Student: The target is the bacterial UPF0102 protein GX287_03230: MNNVEKGKVGEEKAVELLINKGCKIVTKNYYCVYGEIDIIVEKDNWIFFVEVKYRKNKEYGYAINSISKKKQRSIYKTALHYITSKNLDCNYRFDVIAIDSDNIEWIENAFWGDEIGF

The starting design is a 91-residue minibinder: MLTPEEADKVHRELILARLALDFAIDNYDGSEESKKKIKALAEKKLKFLKMMSAYIEANPERKGKYEKGFPGGLDKWTERTRKIIRKYLSQ

Predicted starting complex, target first:
């Protein structure tokens, strides 16, 4: 399976997982000048900003460490723009869905805005 | 004194100004146009920082809400913004 086909299958699996866990899909591939967010979902007055990442290895820590600080800042800025532009007063967090050939794992609170932002 | 609704608007404008300023700095190309844009955005951000800081001083129970988006607090971000203005004013 090539990278394009793997990416599409992975996003579909991530959406399925999120729906099965009670999330409503708000949008996919949200884009603004500051960056892109793979999936935005809501659940119980929360917004989850979700990045889908493929693990090359099954080691849990690699999924978190493979998202660079630059990418984390880009995701944070894009999320902040989304919330502010929509005038939302809600809780939010940044999650990662890590996928490999055998598993899909939802990593809640994978990074924090206060550690990233300026 | 701002109303709660006005404070919410100032907070949104402050966040948008922060994002716009950060973007303009990242794309700084040395031109006078780029410098003018950074200076204008930094001054706009500073204005909103001062308004928000005054509101929080009068309404300290609201501090957590209105410091969202500004890790380390508004005083830190105010000083950083003043440094940006000084940097681009001298050119």
């Amino acid at each position: 399976m090539n990278n394009v086909e793997k990416g599409k299958v992975g996003e579909e699996k991530a959406v399925e997982l999120l729906i099965n866990k009670g999330c409503k899909i708000v949008t996919k591939n949200y884009y603004c000048v500051y960056g892109e967010i793979d999936i935005i979902v809501e659940k119980d007055n929360w917004i989850f900003f979700v990045e889908v990442k493929y693990r090359k290895n099954k080691e849990y820590g690699y999924a978190i460490n493979s998202i660079s600080k630059k990418k984390q800042r880009s995701i944070y800025k894009t999320a902040l723009h989304y919330i502010t532009s929509k005038n939302l007063d809600c809780n939010y967090r940044f999650d990662v869905i890590a996928i490999d050939s055998d598993n899909i794992e939802w990593i809640e609170n994978a990074f924090w805005g206060d550690e990233i932002g300026f | 004194m701002l109303t709660p609704e006005e404070a919410d608007k100032v907070h949104r404008e402050l966040i948008l100004a922060r994002l716009a300023l950060d973007f303009a700095i990242d794309n700084y190309d040395g031109s006078e146009e780029s410098k003018k844009k950074i200076k204008a955005l930094a001054e706009k951000k500073l204005k909103f920082l001062k308004m928000m800081s005054a509101y929080i001083e009068a309404n300290p129970e609201r501090k957590g809400k209105y410091e969202k988006g500004f890790p380390g607090g508004l005083d830190k971000w105010t000083e950083r913004t003043r440094k940006i203005i000084r940097k681009y004013l001298s050119q």

Where do they meet?

Tutor: The binder's first helix lies against a target helix bearing Lys77, Leu80, His81 and Thr84, and reaches target loop residues Val33, Tyr34 and Asn87. A binder loop and the fourth helix meet the target's tail, from Asp114 to Phe118. All structures and binding effects here are computed, not measured, and may be mistaken.

Student: Does Pro71Ile in the binder bring about stronger binding than the starting design has?

Tutor: Yes, much stronger binding is predicted. This loop position keeps its contact with target Asp114 and adds Glu115. Elsewhere, binder Asp22 gains salt bridges to target Arg73 and Lys77, and binder Leu19 reaches target Phe118, though binder Ile15 and Arg80 lose some packing. Replacing the rigid proline may let the interface settle differently. This becomes the working design.

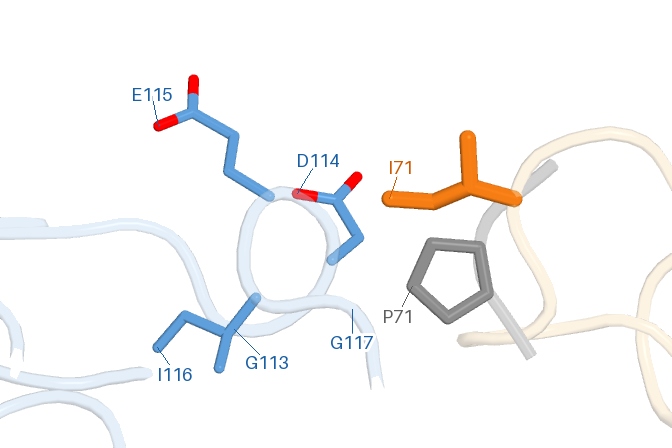
Pro71Ile beside target Gly113 to Gly117, with the old side chain gray, the new one orange and target residues blue. Here and below, any dashes link polar atoms that lie close in one sampled model; the description keeps to bonds found in a majority of the models.

Student: Would Gly73Asn be a step backward for this binder?

Tutor: Yes, predicted binding worsens sharply. Neither residue at this loop position holds onto the target, but the binder shifts, separating its Lys68 from target Tyr92 and its Ile71 from target Asp114. Glycine may allow a bend that this version of the loop needs.

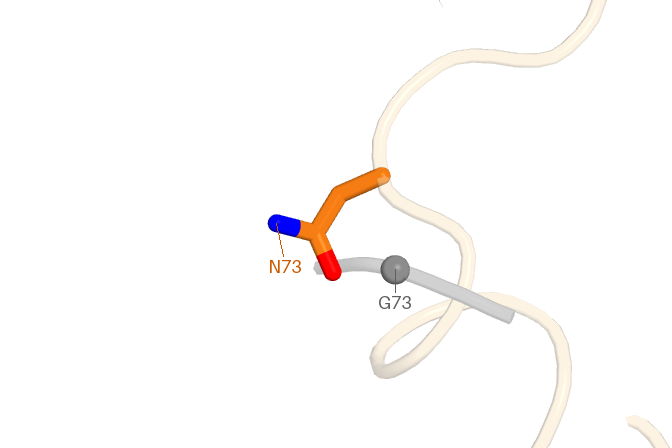
Gly73Asn, with no target residue near enough to draw.

Student: Is the Arg12Leu+Leu16Met+Phe23Asn variant a stronger binder?

Tutor: No, it's expected to be far weaker. In the working design's first helix, Arg12 hydrogen-bonds to target Asn87, Arg12 and Leu16 rest against target Thr84, and Phe23 meets target Tyr34. The variant cannot be placed reliably on the target, and the blame can't be assigned to any one swap.

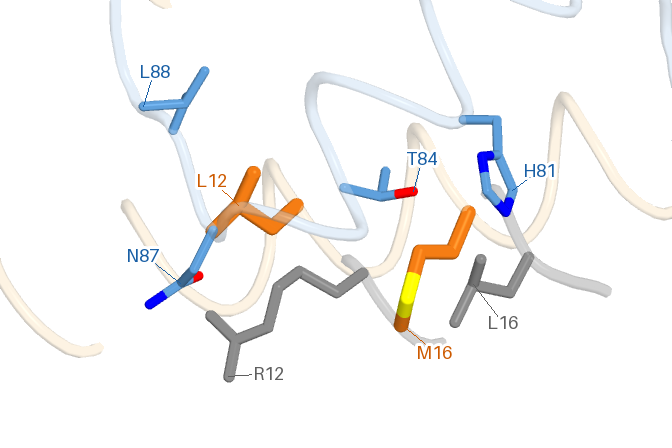
Arg12Leu+Leu16Met near target His81, Thr84, Asn87 and Leu88.

Student: Will Lys45Gly let the binder engage the target more strongly?

Tutor: No, less strongly, by the prediction. Lys45, in the binder's second helix, only grazes target Phe118, and glycine makes no lasting contact. So little is lost there that glycine's tendency to destabilize helices may matter more.

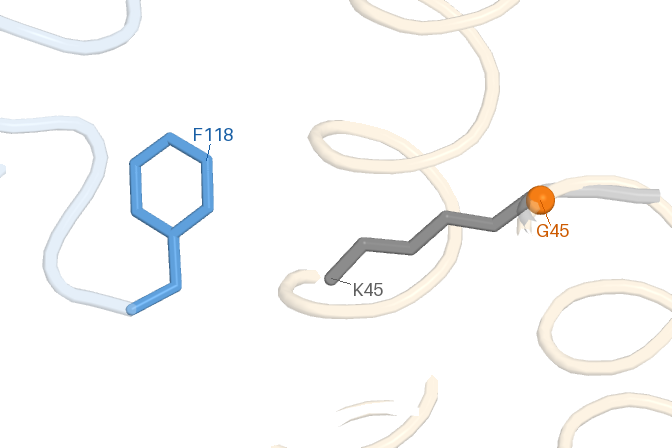
Lys45Gly beside target Phe118.

Student: Is it true that Trp77Lys would leave binding unaffected?

Tutor: No, computed binding drops. Tryptophan in the binder's fourth helix lies against target Gly117 and Phe118, whereas lysine hydrogen-bonds to the Phe118 backbone. That bond apparently can't replace a broad aromatic surface.

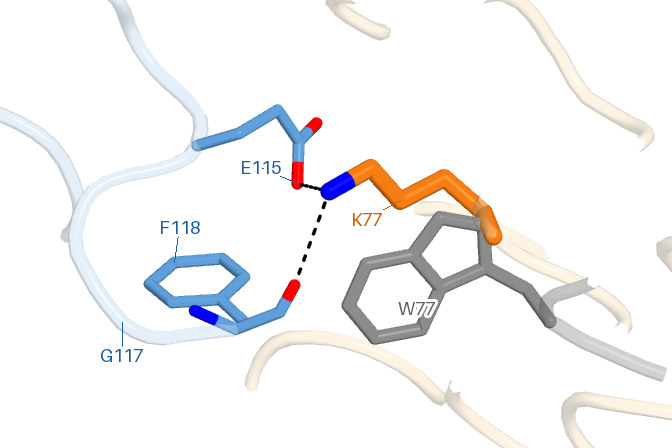
Trp77Lys with target Glu115, Gly117 and Phe118.

Student: Does Ile71Ala give stronger binding than the working design?

Tutor: No, modelled binding weakens greatly. Alanine still touches target Glu115 but loses Asp114, and binder Asp22 loses its salt bridge to target Arg73. A methyl group may be too small to keep this loop seated.

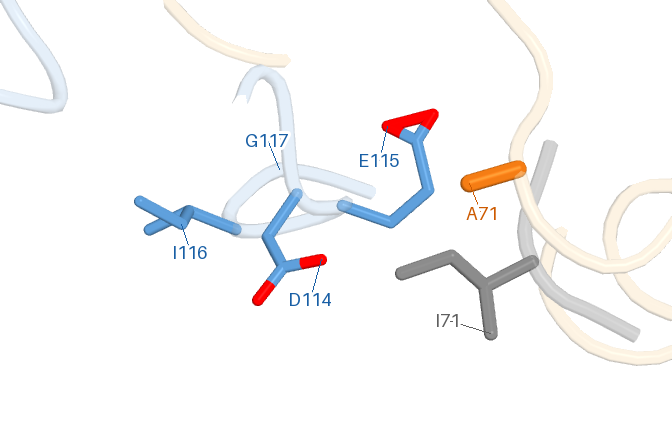
Ile71Ala alongside target Asp114 to Gly117.

Student: Would Leu16Glu set the binder back?

Tutor: Yes, a long way, according to the prediction. Leucine in the first helix sits snugly against target Thr84, which glutamate hardly reaches. The likely cost is lost nonpolar packing, plus a charge in a partly sheltered spot.

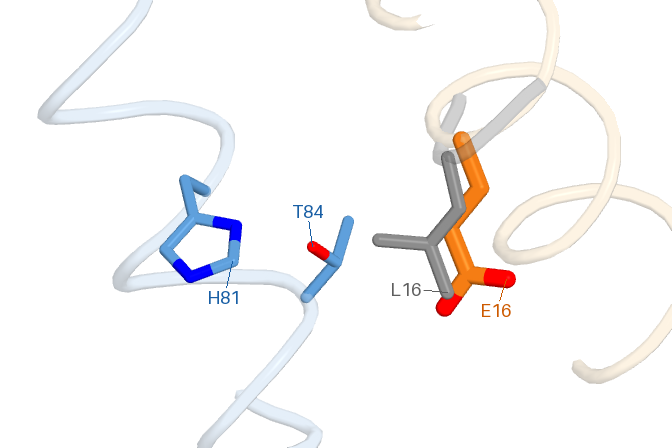
Leu16Glu near target His81 and Thr84.

Student: Is the Lys65Leu variant a stronger binder?

Tutor: No, it's predicted to be much weaker. Lys65, in the binder's third helix, forms a salt bridge with target Asp89, which leucine cannot do. No trustworthy bound arrangement emerges, suggesting that the charge pair helps position the binder.

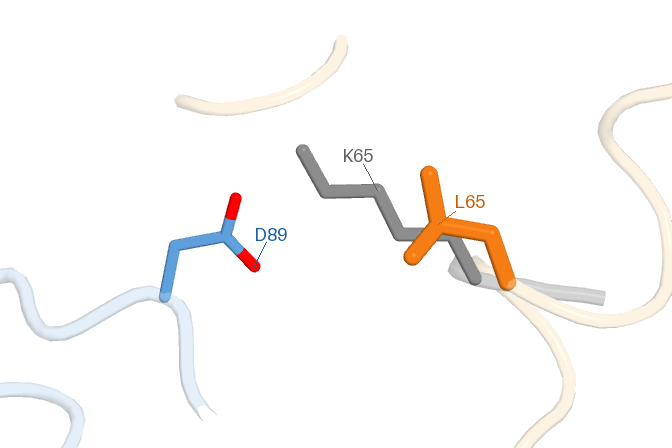
Lys65Leu beside target Asp89.

Student: Will Arg12Ala let the binder hold the target more strongly?

Tutor: No, far less strongly in the prediction, and its placement becomes uncertain. Arginine lies along target Thr84 and Asn87 and hydrogen-bonds to the latter. Alanine lacks both the reach and the polar tip, and this single swap suggests that Arg12 matters in its own right.

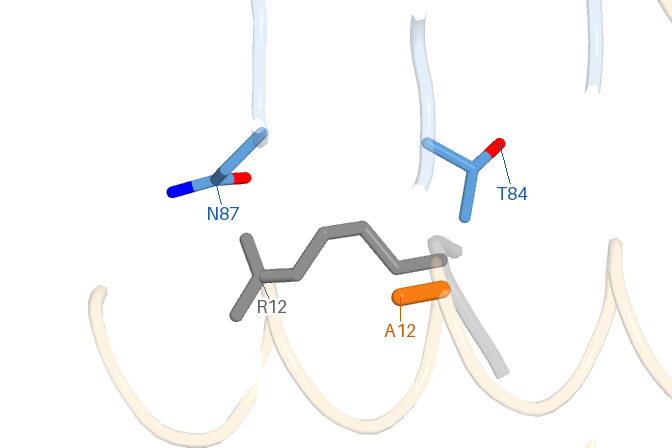
Arg12Ala with target Thr84 and Asn87.

Student: Is it true that Ile71Met would leave binding unchanged?

Tutor: No, binding is expected to fall. Methionine touches target Asp114 and Glu115 just as isoleucine does, so the contacts don't explain it. Perhaps isoleucine's branch next to the backbone steadies the loop better than a flexible chain can.

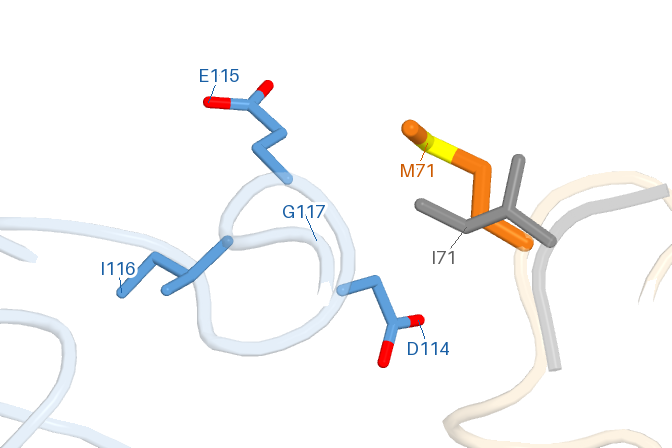
Ile71Met near target Asp114 to Gly117.

Student: Does Arg80Asn bring about stronger binding?

Tutor: No, predicted binding weakens drastically, and the variant finds no dependable position on the target. Arg80, in the fourth helix, has no persistent target contact in the working design, so no broken interaction accounts for this.

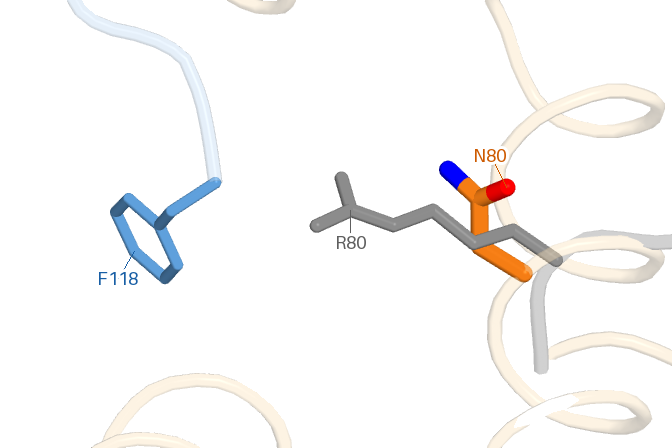
Arg80Asn beside target Phe118.

Student: Would Ile71Thr be a step backward?

Tutor: No, the prediction is more like standing still. Threonine trades packing against target Asp114 and Glu115 for a hydrogen bond to the Asp114 backbone, while binder Ile15 leaves target Thr84. Threonine also branches at its beta carbon, which fits the idea that shape matters here. The working design keeps isoleucine.

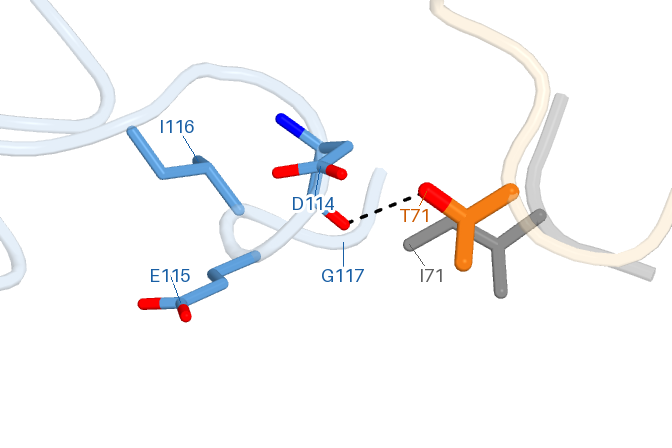
Ile71Thr with target Asp114 to Gly117.

Student: Is the Lys65Tyr variant a stronger binder?

Tutor: No, it's modelled as weaker. Tyrosine leans on target Asp89 and hydrogen-bonds to it, but the salt bridge is gone. Taken with leucine, this suggests that a neutral hydrogen bond partly substitutes for the positive charge.

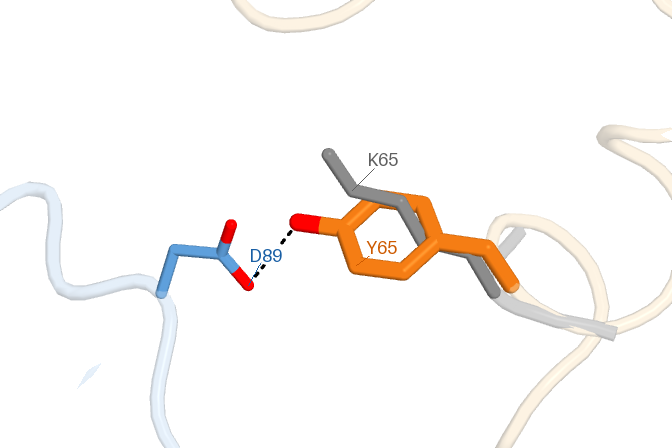
Lys65Tyr next to target Asp89.

Student: Will Arg80Met let the binder engage more strongly?

Tutor: No, it's predicted to engage less strongly. Neither side chain stays in touch with the target, so the contacts again offer no reason. Methionine keeps much of arginine's length, which seems insufficient by itself.

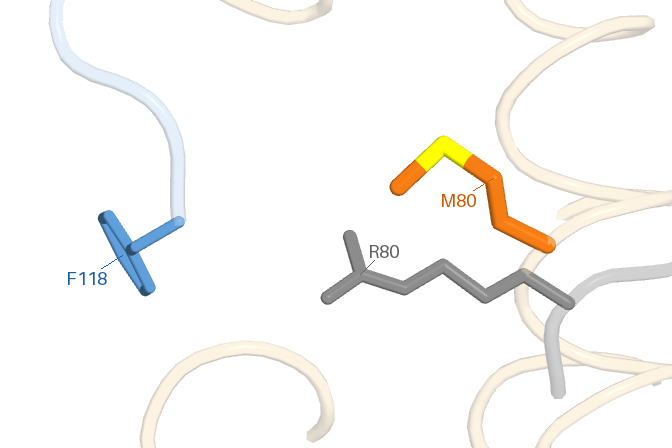
Arg80Met near target Phe118.

Student: Is it true that Ile15His would make no difference to binding?

Tutor: No, computed binding drops. This first-helix position exchanges contact with target Thr84 for Leu80, and binder Arg18 gains a hydrogen bond to the backbone of target Phe118. Even so, a polar ring probably suits this largely nonpolar patch less well than isoleucine.

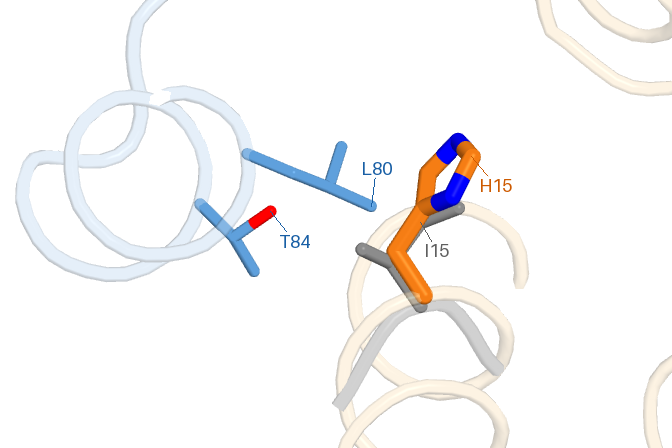
Ile15His with target Leu80 and Thr84.

Student: Does Arg80Asp strengthen binding over the working design?

Tutor: No, binding is predicted to weaken. Aspartate makes no lasting target contact either. Binder Phe70 and Ile71 pick up target Phe118 and Gly117, respectively, while binder Lys68 loses target Tyr92. Since reversing the charge costs less than neutral asparagine does, charge alone can't explain this position.

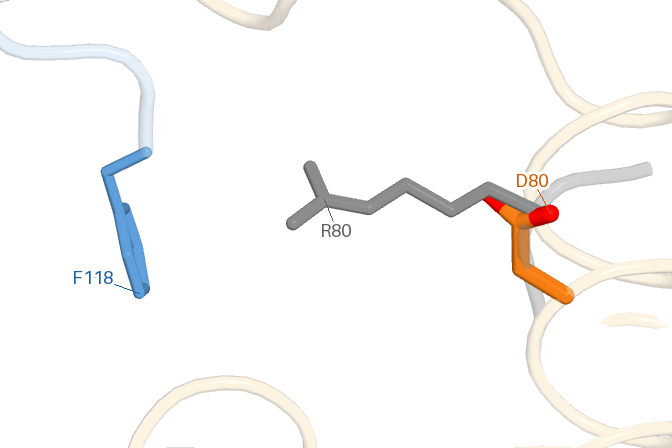
Arg80Asp alongside target Phe118.

Student: Would Gly69Pro+Gly73Asn+Asp75Gly be a step backward?

Tutor: No, a predicted step forward. In the binder's loop, Gly69 brushes target Tyr76, whereas proline brushes target Asp114. Binder positions 73 and 75, the latter in the fourth helix, have no stable target contact before or after. The gains lie elsewhere: binder Phe70 meets target Phe49 and hydrogen-bonds through its backbone to target Tyr76, and binder Ile15 regains target Leu80, though binder Ile71 leaves target Asp114.

Moving a glycine and adding a proline plausibly reshape the loop. No single swap can take the credit, and Gly73Asn, harmful alone, evidently can be accommodated in this setting. All three join the working design.

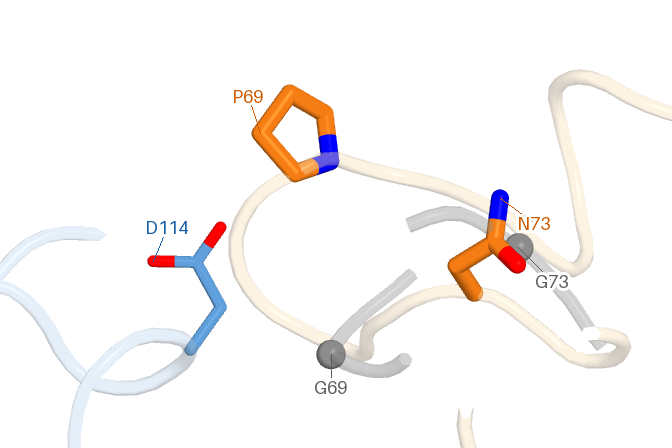
Gly69Pro+Gly73Asn near target Asp114, with the old binder laid onto the new pose.

Student: Is the His11Phe variant a stronger binder?

Tutor: Yes, stronger in the prediction. Histidine at this first-helix position makes no sustained target contact, while phenylalanine settles against target Leu88. Binder Asp8 also reaches that leucine, and binder Arg12 gains hydrogen bonds to the backbone of target Thr84 and Lys86. Covering the leucine with a nonpolar ring may draw this end of the helix into place. The working design takes this swap too.

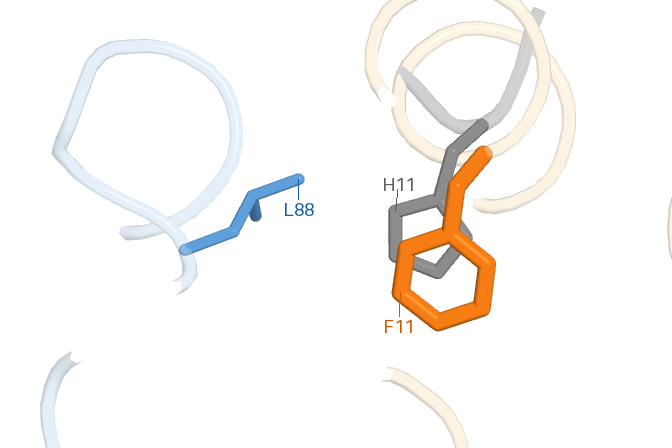
His11Phe beside target Leu88.

Student: Will Ile71Lys let the binder engage the target more strongly?

Tutor: No, much less strongly, as modelled. In the working design, Ile71 now rests on target Tyr92, and its backbone hydrogen-bonds to target Tyr76. Lysine lies against target Asp114 instead, and the binder shifts. Despite new contacts from binder Pro69 and Trp77, its Asp8 and Phe11 lose target Leu88, and its Arg12 loses the bond to target Lys86. A long, charged, unbranched chain seems to unseat the loop, with effects reaching the first helix.

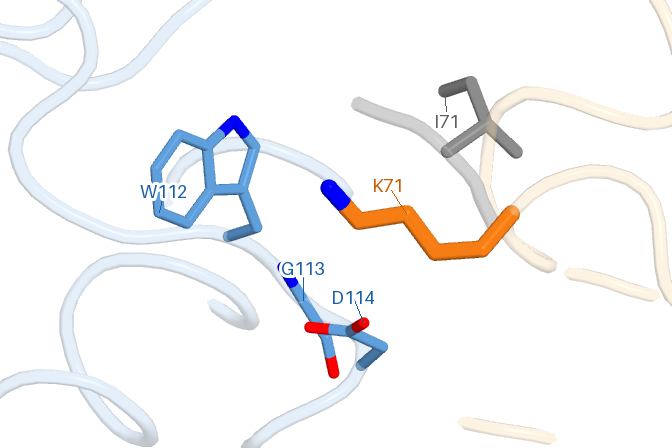
Ile71Lys near target Trp112, Gly113 and Asp114, with the old binder laid onto the new pose.

Student: Which design comes out best overall?

Tutor: The one carrying His11Phe+Gly69Pro+Pro71Ile+Gly73Asn+Asp75Gly. It is predicted to bind far better than the starting design, and its interface is modelled with confidence. Its sequence is: MLTPEEADKVFRELILARLALDFAIDNYDGSEESKKKIKALAEKKLKFLKMMSAYIEANPERKGKYEKPFIGNLGKWTERTRKIIRKYLSQ

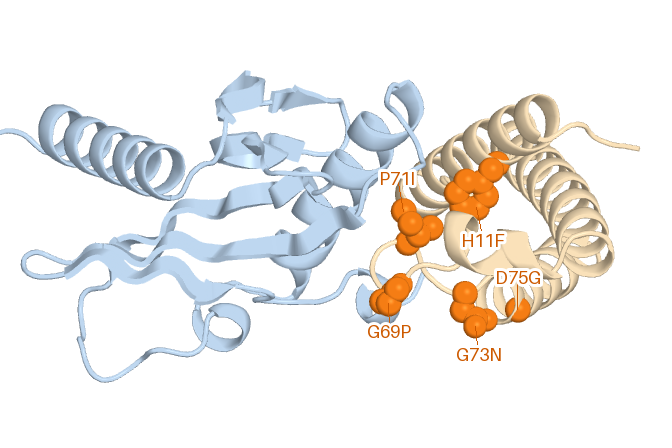
The whole final complex, with the target pale blue, the binder pale orange and side chains that differ from the start as orange spheres.

Student: So what does this target want from a binder?

Tutor: The predictions favor a first helix with a nonpolar face: Phe11 on target Leu88, Ile15 and Leu16 around target Thr84, Leu19 against target Leu80 and His81, and Phe23 on target Val33 and Tyr34. Polar anchors border that face. Binder Arg12 bonds to the target backbone, and binder Lys65 pairs with target Asp89. Binder Asp22 pairs with target Arg73 and Lys77, and binder Asp26 also with that lysine. The case for binder Leu19, Asp22, Phe23 and Asp26 rests on contacts, since no variant isolates them.

They also favor a binder loop that sets Phe70 among target Phe49, Tyr76, Ile83, Tyr92 and Phe94, with a beta-branched residue at binder position 71. Isoleucine serves there, and threonine matches it in the earlier loop. Binder Trp77, Lys45 and Arg80 are best kept, with Arg80 meeting target Gly117 and Phe118 in the final complex.

The predictions argue against polar or charged replacements at binder positions 15 and 16, shortening Arg12, removing the charge at 65, and proline, alanine, methionine or lysine at 71. They also favor judging loop swaps together, because one that hurts alone can belong to a combination that helps.